# A minibinder against a Capnocytophaga granulosa phosphopantetheinyl transferase

The starting design is a 64-residue minibinder that lays two helices across the β-strands of its target, a 4'-phosphopantetheinyl transferase family protein from Capnocytophaga granulosa. Every structure and binding effect described here is computed rather than measured.

Target sequence, possibly a single domain: GIDIERCTPRILRLAPRFTPWQAPPDMDELTQIQAYTQLWTIKEALYKIANQPSVRFYEDLQIPHFQALAPHQQALIIHPEGDKVYEVQSFFWEGYIWSMTSEK

Starting binder: SNEIMREMFEEAKEMFLEKLIRDIREDSGDDGDDDGELSDEQLRIISRYLSRFTAKLESILESL

Modelled complex:
Amino acid sequence: GIDIERCTPRILRLAPRFTPWQAPPDMDELTQIQAYTQLWTIKEALYKIANQPSVRFYEDLQIPHFQALAPHQQALIIHPEGDKVYEVQSFFWEGYIWSMTSEK
Amino acid sequence: SNEIMREMFEEAKEMFLEKLIRDIREDSGDDGDDDGELSDEQLRIISRYLSRFTAKLESILESL
Repeated sequence: GIDIERCTPRILRLAPRFTPWQAPPDMDELTQIQAYTQLWTIKEALYKIANQPSVRFYEDLQIPHFQALAPHQQALIIHPEGDKVYEVQSFFWEGYIWSMTSEK
Repeated sequence: SNEIMREMFEEAKEMFLEKLIRDIREDSGDDGDDDGELSDEQLRIISRYLSRFTAKLESILESL
């Protein structure tokens, strides 16, 4: 799966609705906007690869060790029969972020 | 594996174009032209950004 979004301050208002992750208190606002946008694109990419309408965006699409602005990291989709782990790549370009997922 | 990445890059270009059109329309603040034509200036901006995005994707592919 893949998702692309422009970084805008609007994501900060949405963040509590889609993730329990909280930016460290010393992170500047522009970096927080980038980090939350990255997190959103990862979840959207996972949602598309899950291809199941019952998947819960907040609870089932997890990045347990989320590293803000990291170009590579792992994520998972929670499933009753066993969690699936995915590799994630994120790219940052001219105010846009996109993330791509593939099976490990 | 390069074929899988190339297919994902084609999908990324289509998605980027859709999002770019949306973002450019929102930046202009046109209330009555949601169904209207994009201006020549907006089309030039979209074309330039799409070209640069495509070049960025090709650069990533070459680094693999």

Helix 1 of the binder follows the target strand from Ile2 to Arg6, moving from hydrophobic contacts to salt bridges. Helix 2 covers the target's Phe91, Trp93 and Trp98. Each variant makes one binder mutation in the running best, which is initially the starting design.

## The aromatic patch

The variant p.Phe16Glu replaces a helix 1 ring that rests on the target's Ile4, Trp93 and Tyr96. It underperforms in silico and is dropped. No reliable binding pose emerges, probably because a carboxylate is costly to bury among these side chains.

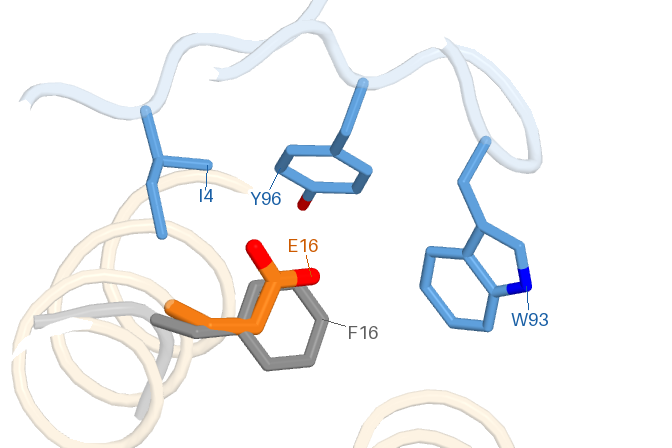
The p.Phe16Glu variant is laid onto the earlier design's pose, with the old side chain gray, the new one orange and target Ile4, Trp93 and Tyr96 blue. These views use one predicted model apiece and draw its polar contacts as dashes; the text follows the consensus of the predictions, so the two can differ.

On helix 2, p.Phe53Ser changes a residue lying against target Trp93 and Trp98. Computed binding goes down, so Phe53 stays. The variant cannot be placed with confidence, and serine is likely too small and polar to cover the tryptophans.

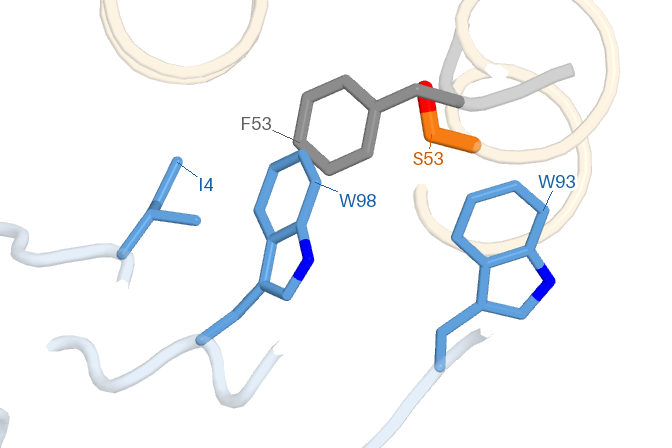
The p.Phe53Ser site is shown with target Ile4, Trp93 and Trp98.

## Helix 1 along the target strand

Binder Met15 touches target Ile2, Asp3 and Ile4, and p.Met15Ile gives it a branched side chain. Predicted affinity rises, making this the running best. Ile15 keeps both isoleucine contacts and loses the one with Asp3; a less flexible side chain may fit here at lower cost.

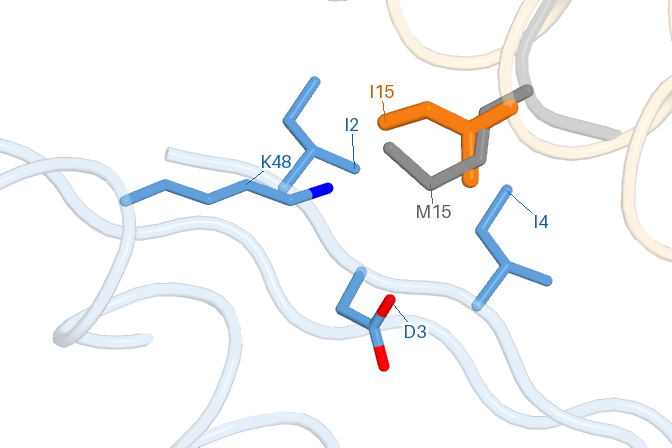
The p.Met15Ile site is shown with target Ile2, Asp3, Ile4 and Lys48.

With p.Met8Ala, a helix 1 side chain that meets target Met100 is cut short. Computed binding holds about level, and the mutation is not kept. Ala8 only grazes target Ile2 and Met100, suggesting that the methionine contributes little.

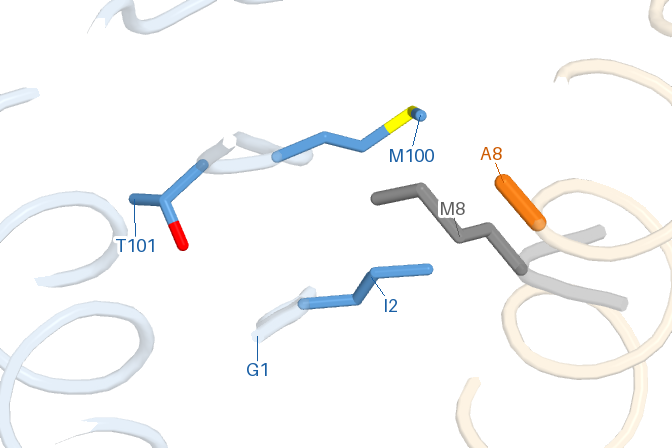
The p.Met8Ala site is shown with target Gly1, Ile2, Met100 and Thr101.

Next, p.Phe16Tyr adds a hydroxyl to the ring sitting on target Ile4, Trp93 and Tyr96. The variant underperforms in silico and is set aside. As with glutamate, its pose is uncertain, which suggests that this spot tolerates polar groups poorly, even on an aromatic ring.

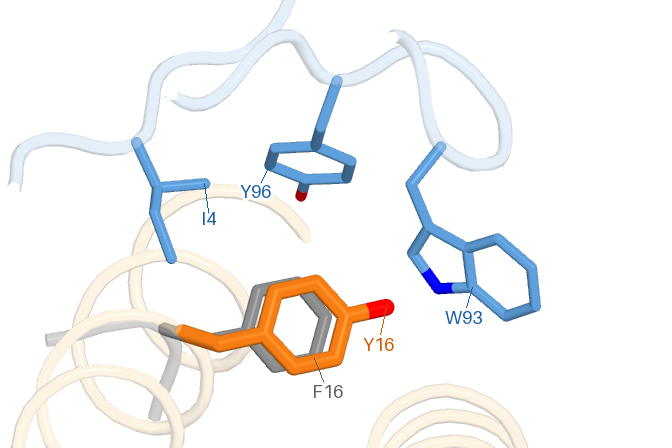
The p.Phe16Tyr site is shown with target Ile4, Trp93 and Tyr96.

## The target's arginines

The mutation p.Glu26Arg reverses a helix 1 charge that pairs with target Arg10. Predicted affinity barely moves, and Glu26 stays. Although two positive charges now sit close together, solvent may screen them at this edge of the interface.

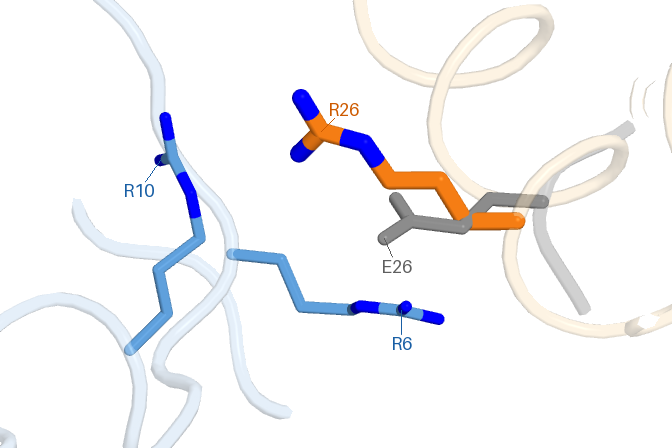
The p.Glu26Arg site is shown with target Arg6 and Arg10.

Neighboring binder Asp27 forms a salt bridge with target Arg6, and p.Asp27Gly removes that side chain. Computed binding goes down and the variant is discarded. It has no dependable pose, which could reflect the lost charge pair, glycine loosening the helix, or both.

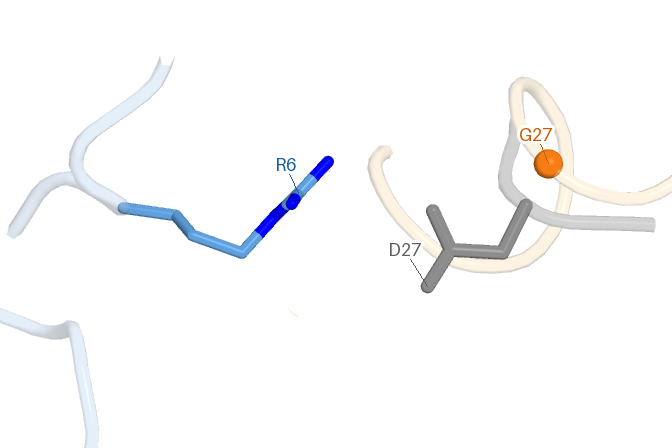
The p.Asp27Gly site is shown with target Arg6.

## The helix 1 contact face

The variant p.Ala12Leu enlarges a residue that only brushes target Ile2 and Ile4. It outperforms the running best in silico by a wide margin and takes its place. Leu12 nestles against both isoleucines and reaches target Trp98, while binder Ile15 loses touch with Ile2. Leucine probably fills a hydrophobic gap that alanine leaves open.

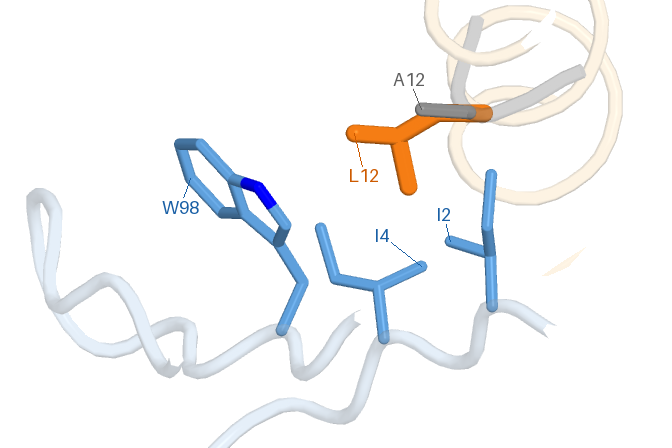
The p.Ala12Leu site is shown with target Ile2, Ile4 and Trp98.

Further along, p.Asp23Gln alters a residue that leans on target Arg6 and hydrogen-bonds to target Tyr96. Predicted affinity falls sharply, so Asp23 is retained. Gln23 still touches Arg6 and hydrogen-bonds to it, but the Tyr96 bond is gone, as are the salt bridges from binder Arg22, Glu26 and Asp27. The short, charged aspartate appears to hold this whole polar stretch in place.

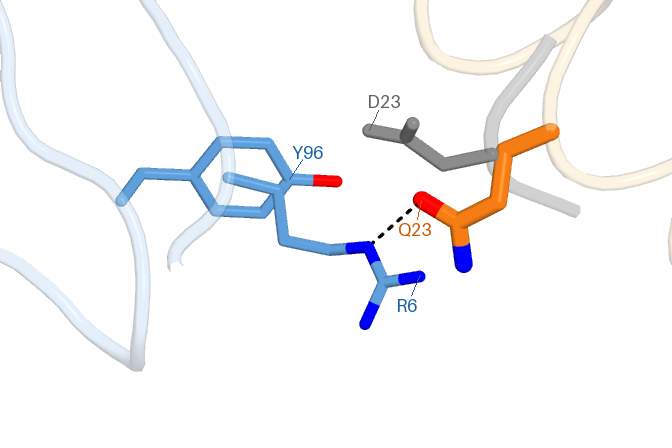
The p.Asp23Gln site is shown with target Arg6 and Tyr96.

## Helix 2 and the binder's loops

At the C-terminus, p.Leu64Gln changes a residue with no lasting target contact. Computed binding goes up, and the mutation is carried forward. Gln64 also stays clear of the target, and binder Met5 loses its contact with target Met100. The contacts do not explain the gain.

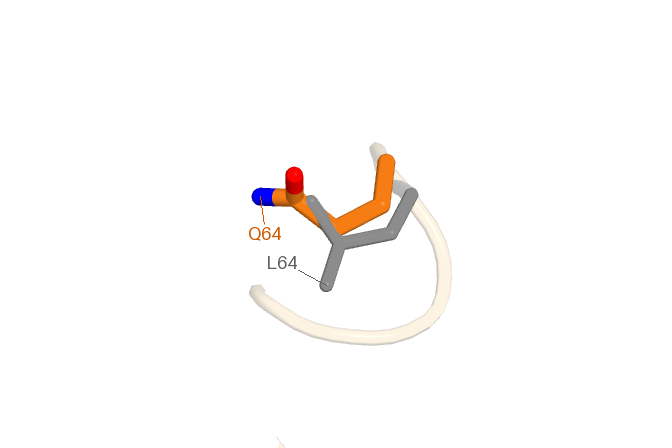
The p.Leu64Gln site is shown, with no target residue close enough to draw.

In helix 2, p.Lys56His replaces a side chain lying along target Trp93. Predicted affinity rises, and the variant becomes the running best. His56 touches both Trp93 and Trp98 and hydrogen-bonds to the latter, while binder Phe9 shifts from target Met100 to Trp98. A compact ring with polar nitrogens plausibly suits the tryptophans better than a flexible lysine does.

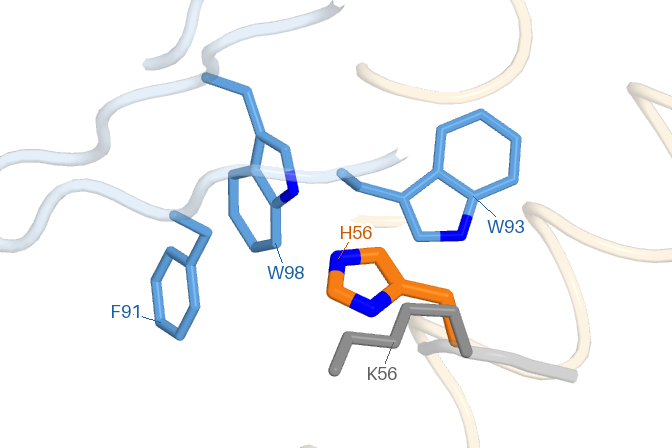
The p.Lys56His site is shown with target Phe91, Trp93 and Trp98.

Binder Tyr49 also rests on target Trp93, and p.Tyr49Met trades its ring for a flexible chain. The variant performs about equally in silico and is not adopted. Met49 keeps the contact, so a ring seems optional here.

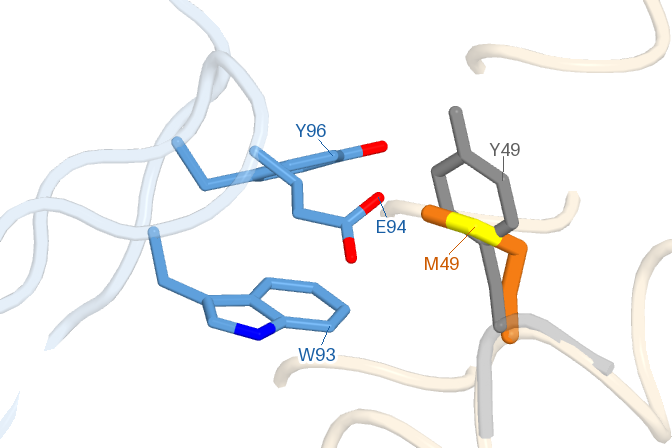
The p.Tyr49Met site is shown with target Trp93, Glu94 and Tyr96.

The mutation p.Gly32Pro falls in the loop between the helices, at a residue with no persistent target contact. Computed binding is essentially unchanged, and Gly32 remains. Proline makes no such contact either, so stiffening this spot seems to matter little.

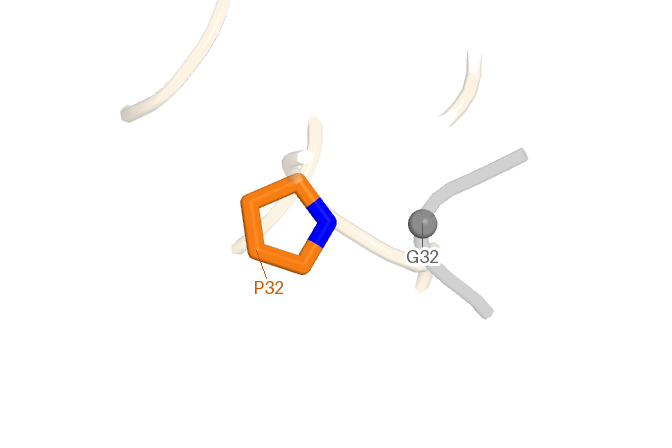
The p.Gly32Pro site is shown, with no target residue near enough to draw.

## The N-terminal part of helix 1

With p.Phe9Leu, a ring that meets target Trp98 becomes aliphatic. Predicted affinity stays about the same, leaving the running best unchanged. Leu9 still reaches Trp98, and binder Met5 regains its contact with target Met100. Hydrophobic bulk appears sufficient at position 9.

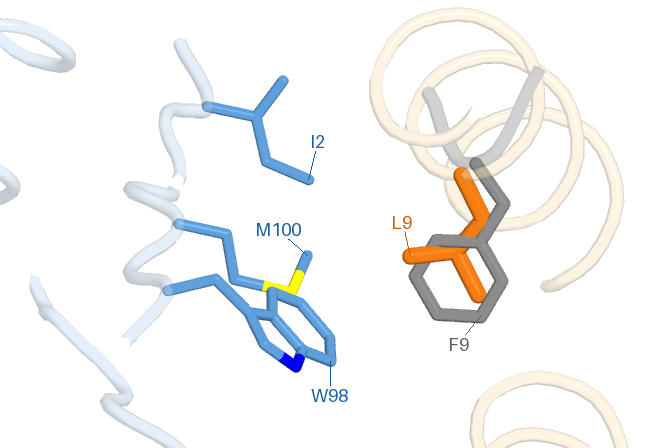
The p.Phe9Leu site is shown with target Ile2, Trp98 and Met100.

The variant p.Met5Ile changes a residue that only skims target Met100. Computed binding shows no real change, and Met5 stays. Ile5 has no stable target contact, and binder Tyr49 slips off target Trp93, suggesting that neither contact carries much weight.

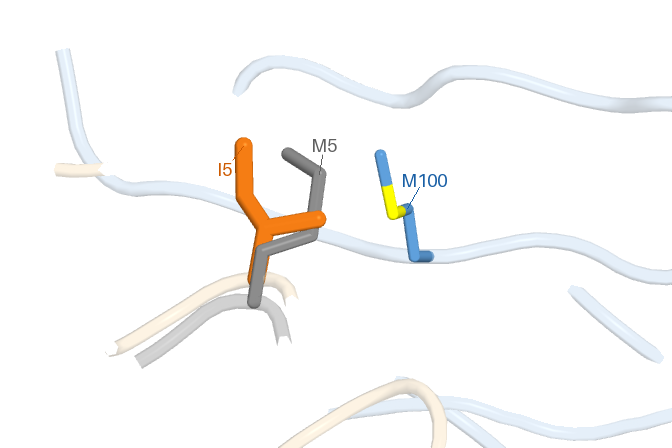
The p.Met5Ile site is shown with target Met100.

## Around the target's Asp3, Glu5 and Ile2

Binder Arg22 pairs with target Glu5, and p.Arg22Asn makes this helix 1 residue shorter and neutral. Predicted affinity falls, so the arginine is kept. Asn22 makes no lasting contact, and binder Lys19 loses its salt bridge to target Asp3 and its hydrogen bond to the target Ile4 backbone. Arg22 probably helps steady the neighboring interactions as well as its own.

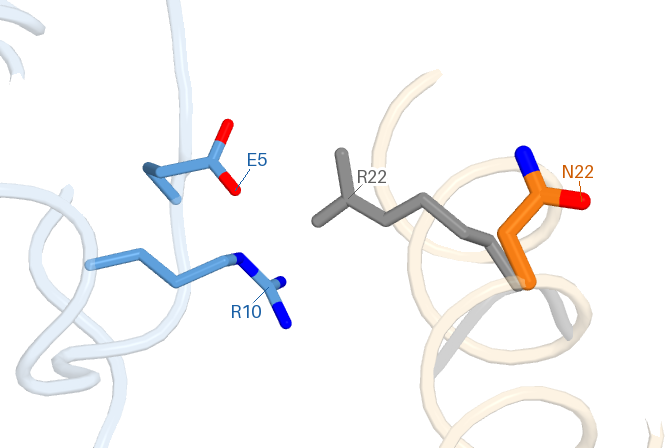
The p.Arg22Asn site is shown with target Glu5 and Arg10.

One turn earlier, p.Lys19Met removes the amine that bridges target Asp3 and Glu5 and hydrogen-bonds to the target Ile4 backbone. The variant underperforms badly in silico and is dropped. Met19 lies against target Ile4, Glu5 and Tyr96, but the binder's Arg22 and Glu26 salt bridges and its Asp23 hydrogen bond disappear. Nonpolar contact seems a poor substitute for a positive charge between these acids.

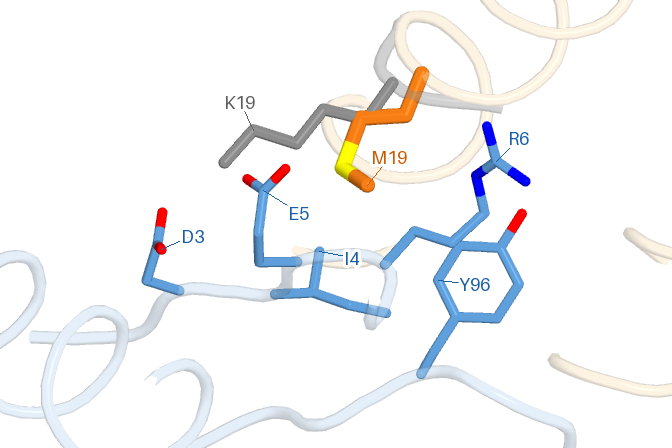
The p.Lys19Met site is shown with target Asp3, Ile4, Glu5, Arg6 and Tyr96.

The mutation p.Met8Ile alters a residue that now touches both target Ile2 and Met100. Computed binding is roughly level, and the mutation is not taken up. Ile8 keeps only the Ile2 contact. Binder Met5 picks up Met100 and Ile15 picks up Ile2, while His56 no longer presses against target Trp98. Together with the alanine result, this suggests that position 8 is permissive.

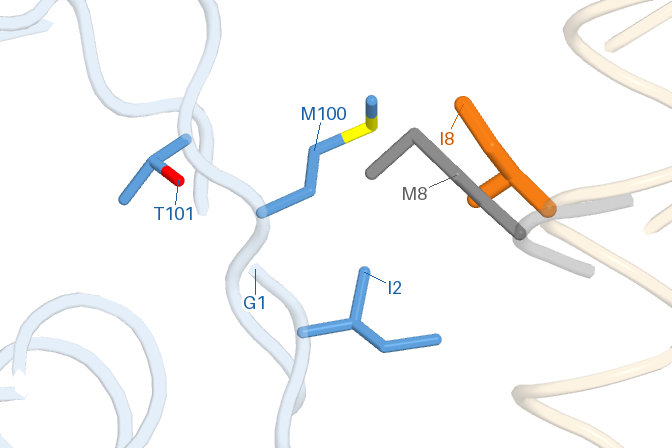
The p.Met8Ile site is shown with target Gly1, Ile2, Met100 and Thr101.

## The resulting design

The best design combines p.Ala12Leu, p.Met15Ile, p.Lys56His and p.Leu64Gln. It far outperforms the starting design in silico, and its interface is modelled with confidence.

Final binder: SNEIMREMFEELKEIFLEKLIRDIREDSGDDGDDDGELSDEQLRIISRYLSRFTAHLESILESQ

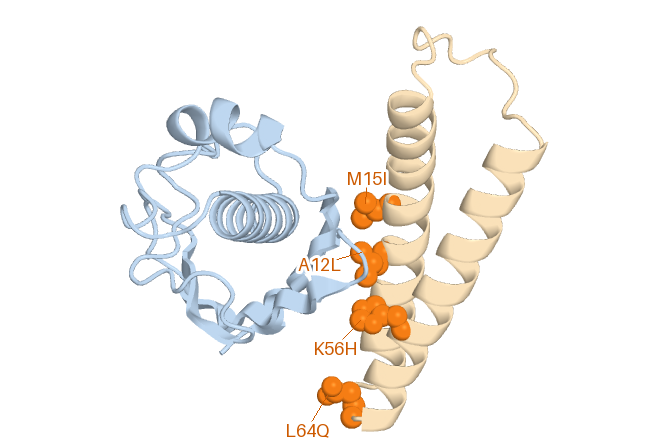
The whole final complex shows the target in pale blue and the binder in pale orange, with side chains that differ from the start as orange spheres.

## What the target wants

The predictions favor close hydrophobic coverage of the target's Ile2, Ile4, Trp93, Tyr96 and Trp98. On the binder, that means leucine at 12, isoleucine at 15 and phenylalanine at 16 and 53, with histidine at 56 adding a hydrogen bond to Trp98. They disfavor polar groups at 16, even a tyrosine hydroxyl, and small side chains at 12 or 53.

Beside that patch, they favor complementary charges: binder Lys19 and Arg22 facing target Asp3 and Glu5, binder Asp23 reaching target Tyr96, and binder Asp27 paired with target Arg6. Neutral replacements are best avoided, since each one tried lowers predicted affinity, most steeply at 19 and 23.

Binder positions 5, 8, 9, 26, 32 and 49 tolerate the substitutions tried with little computed effect. Glutamine is favored over leucine at 64, for reasons the interface does not reveal.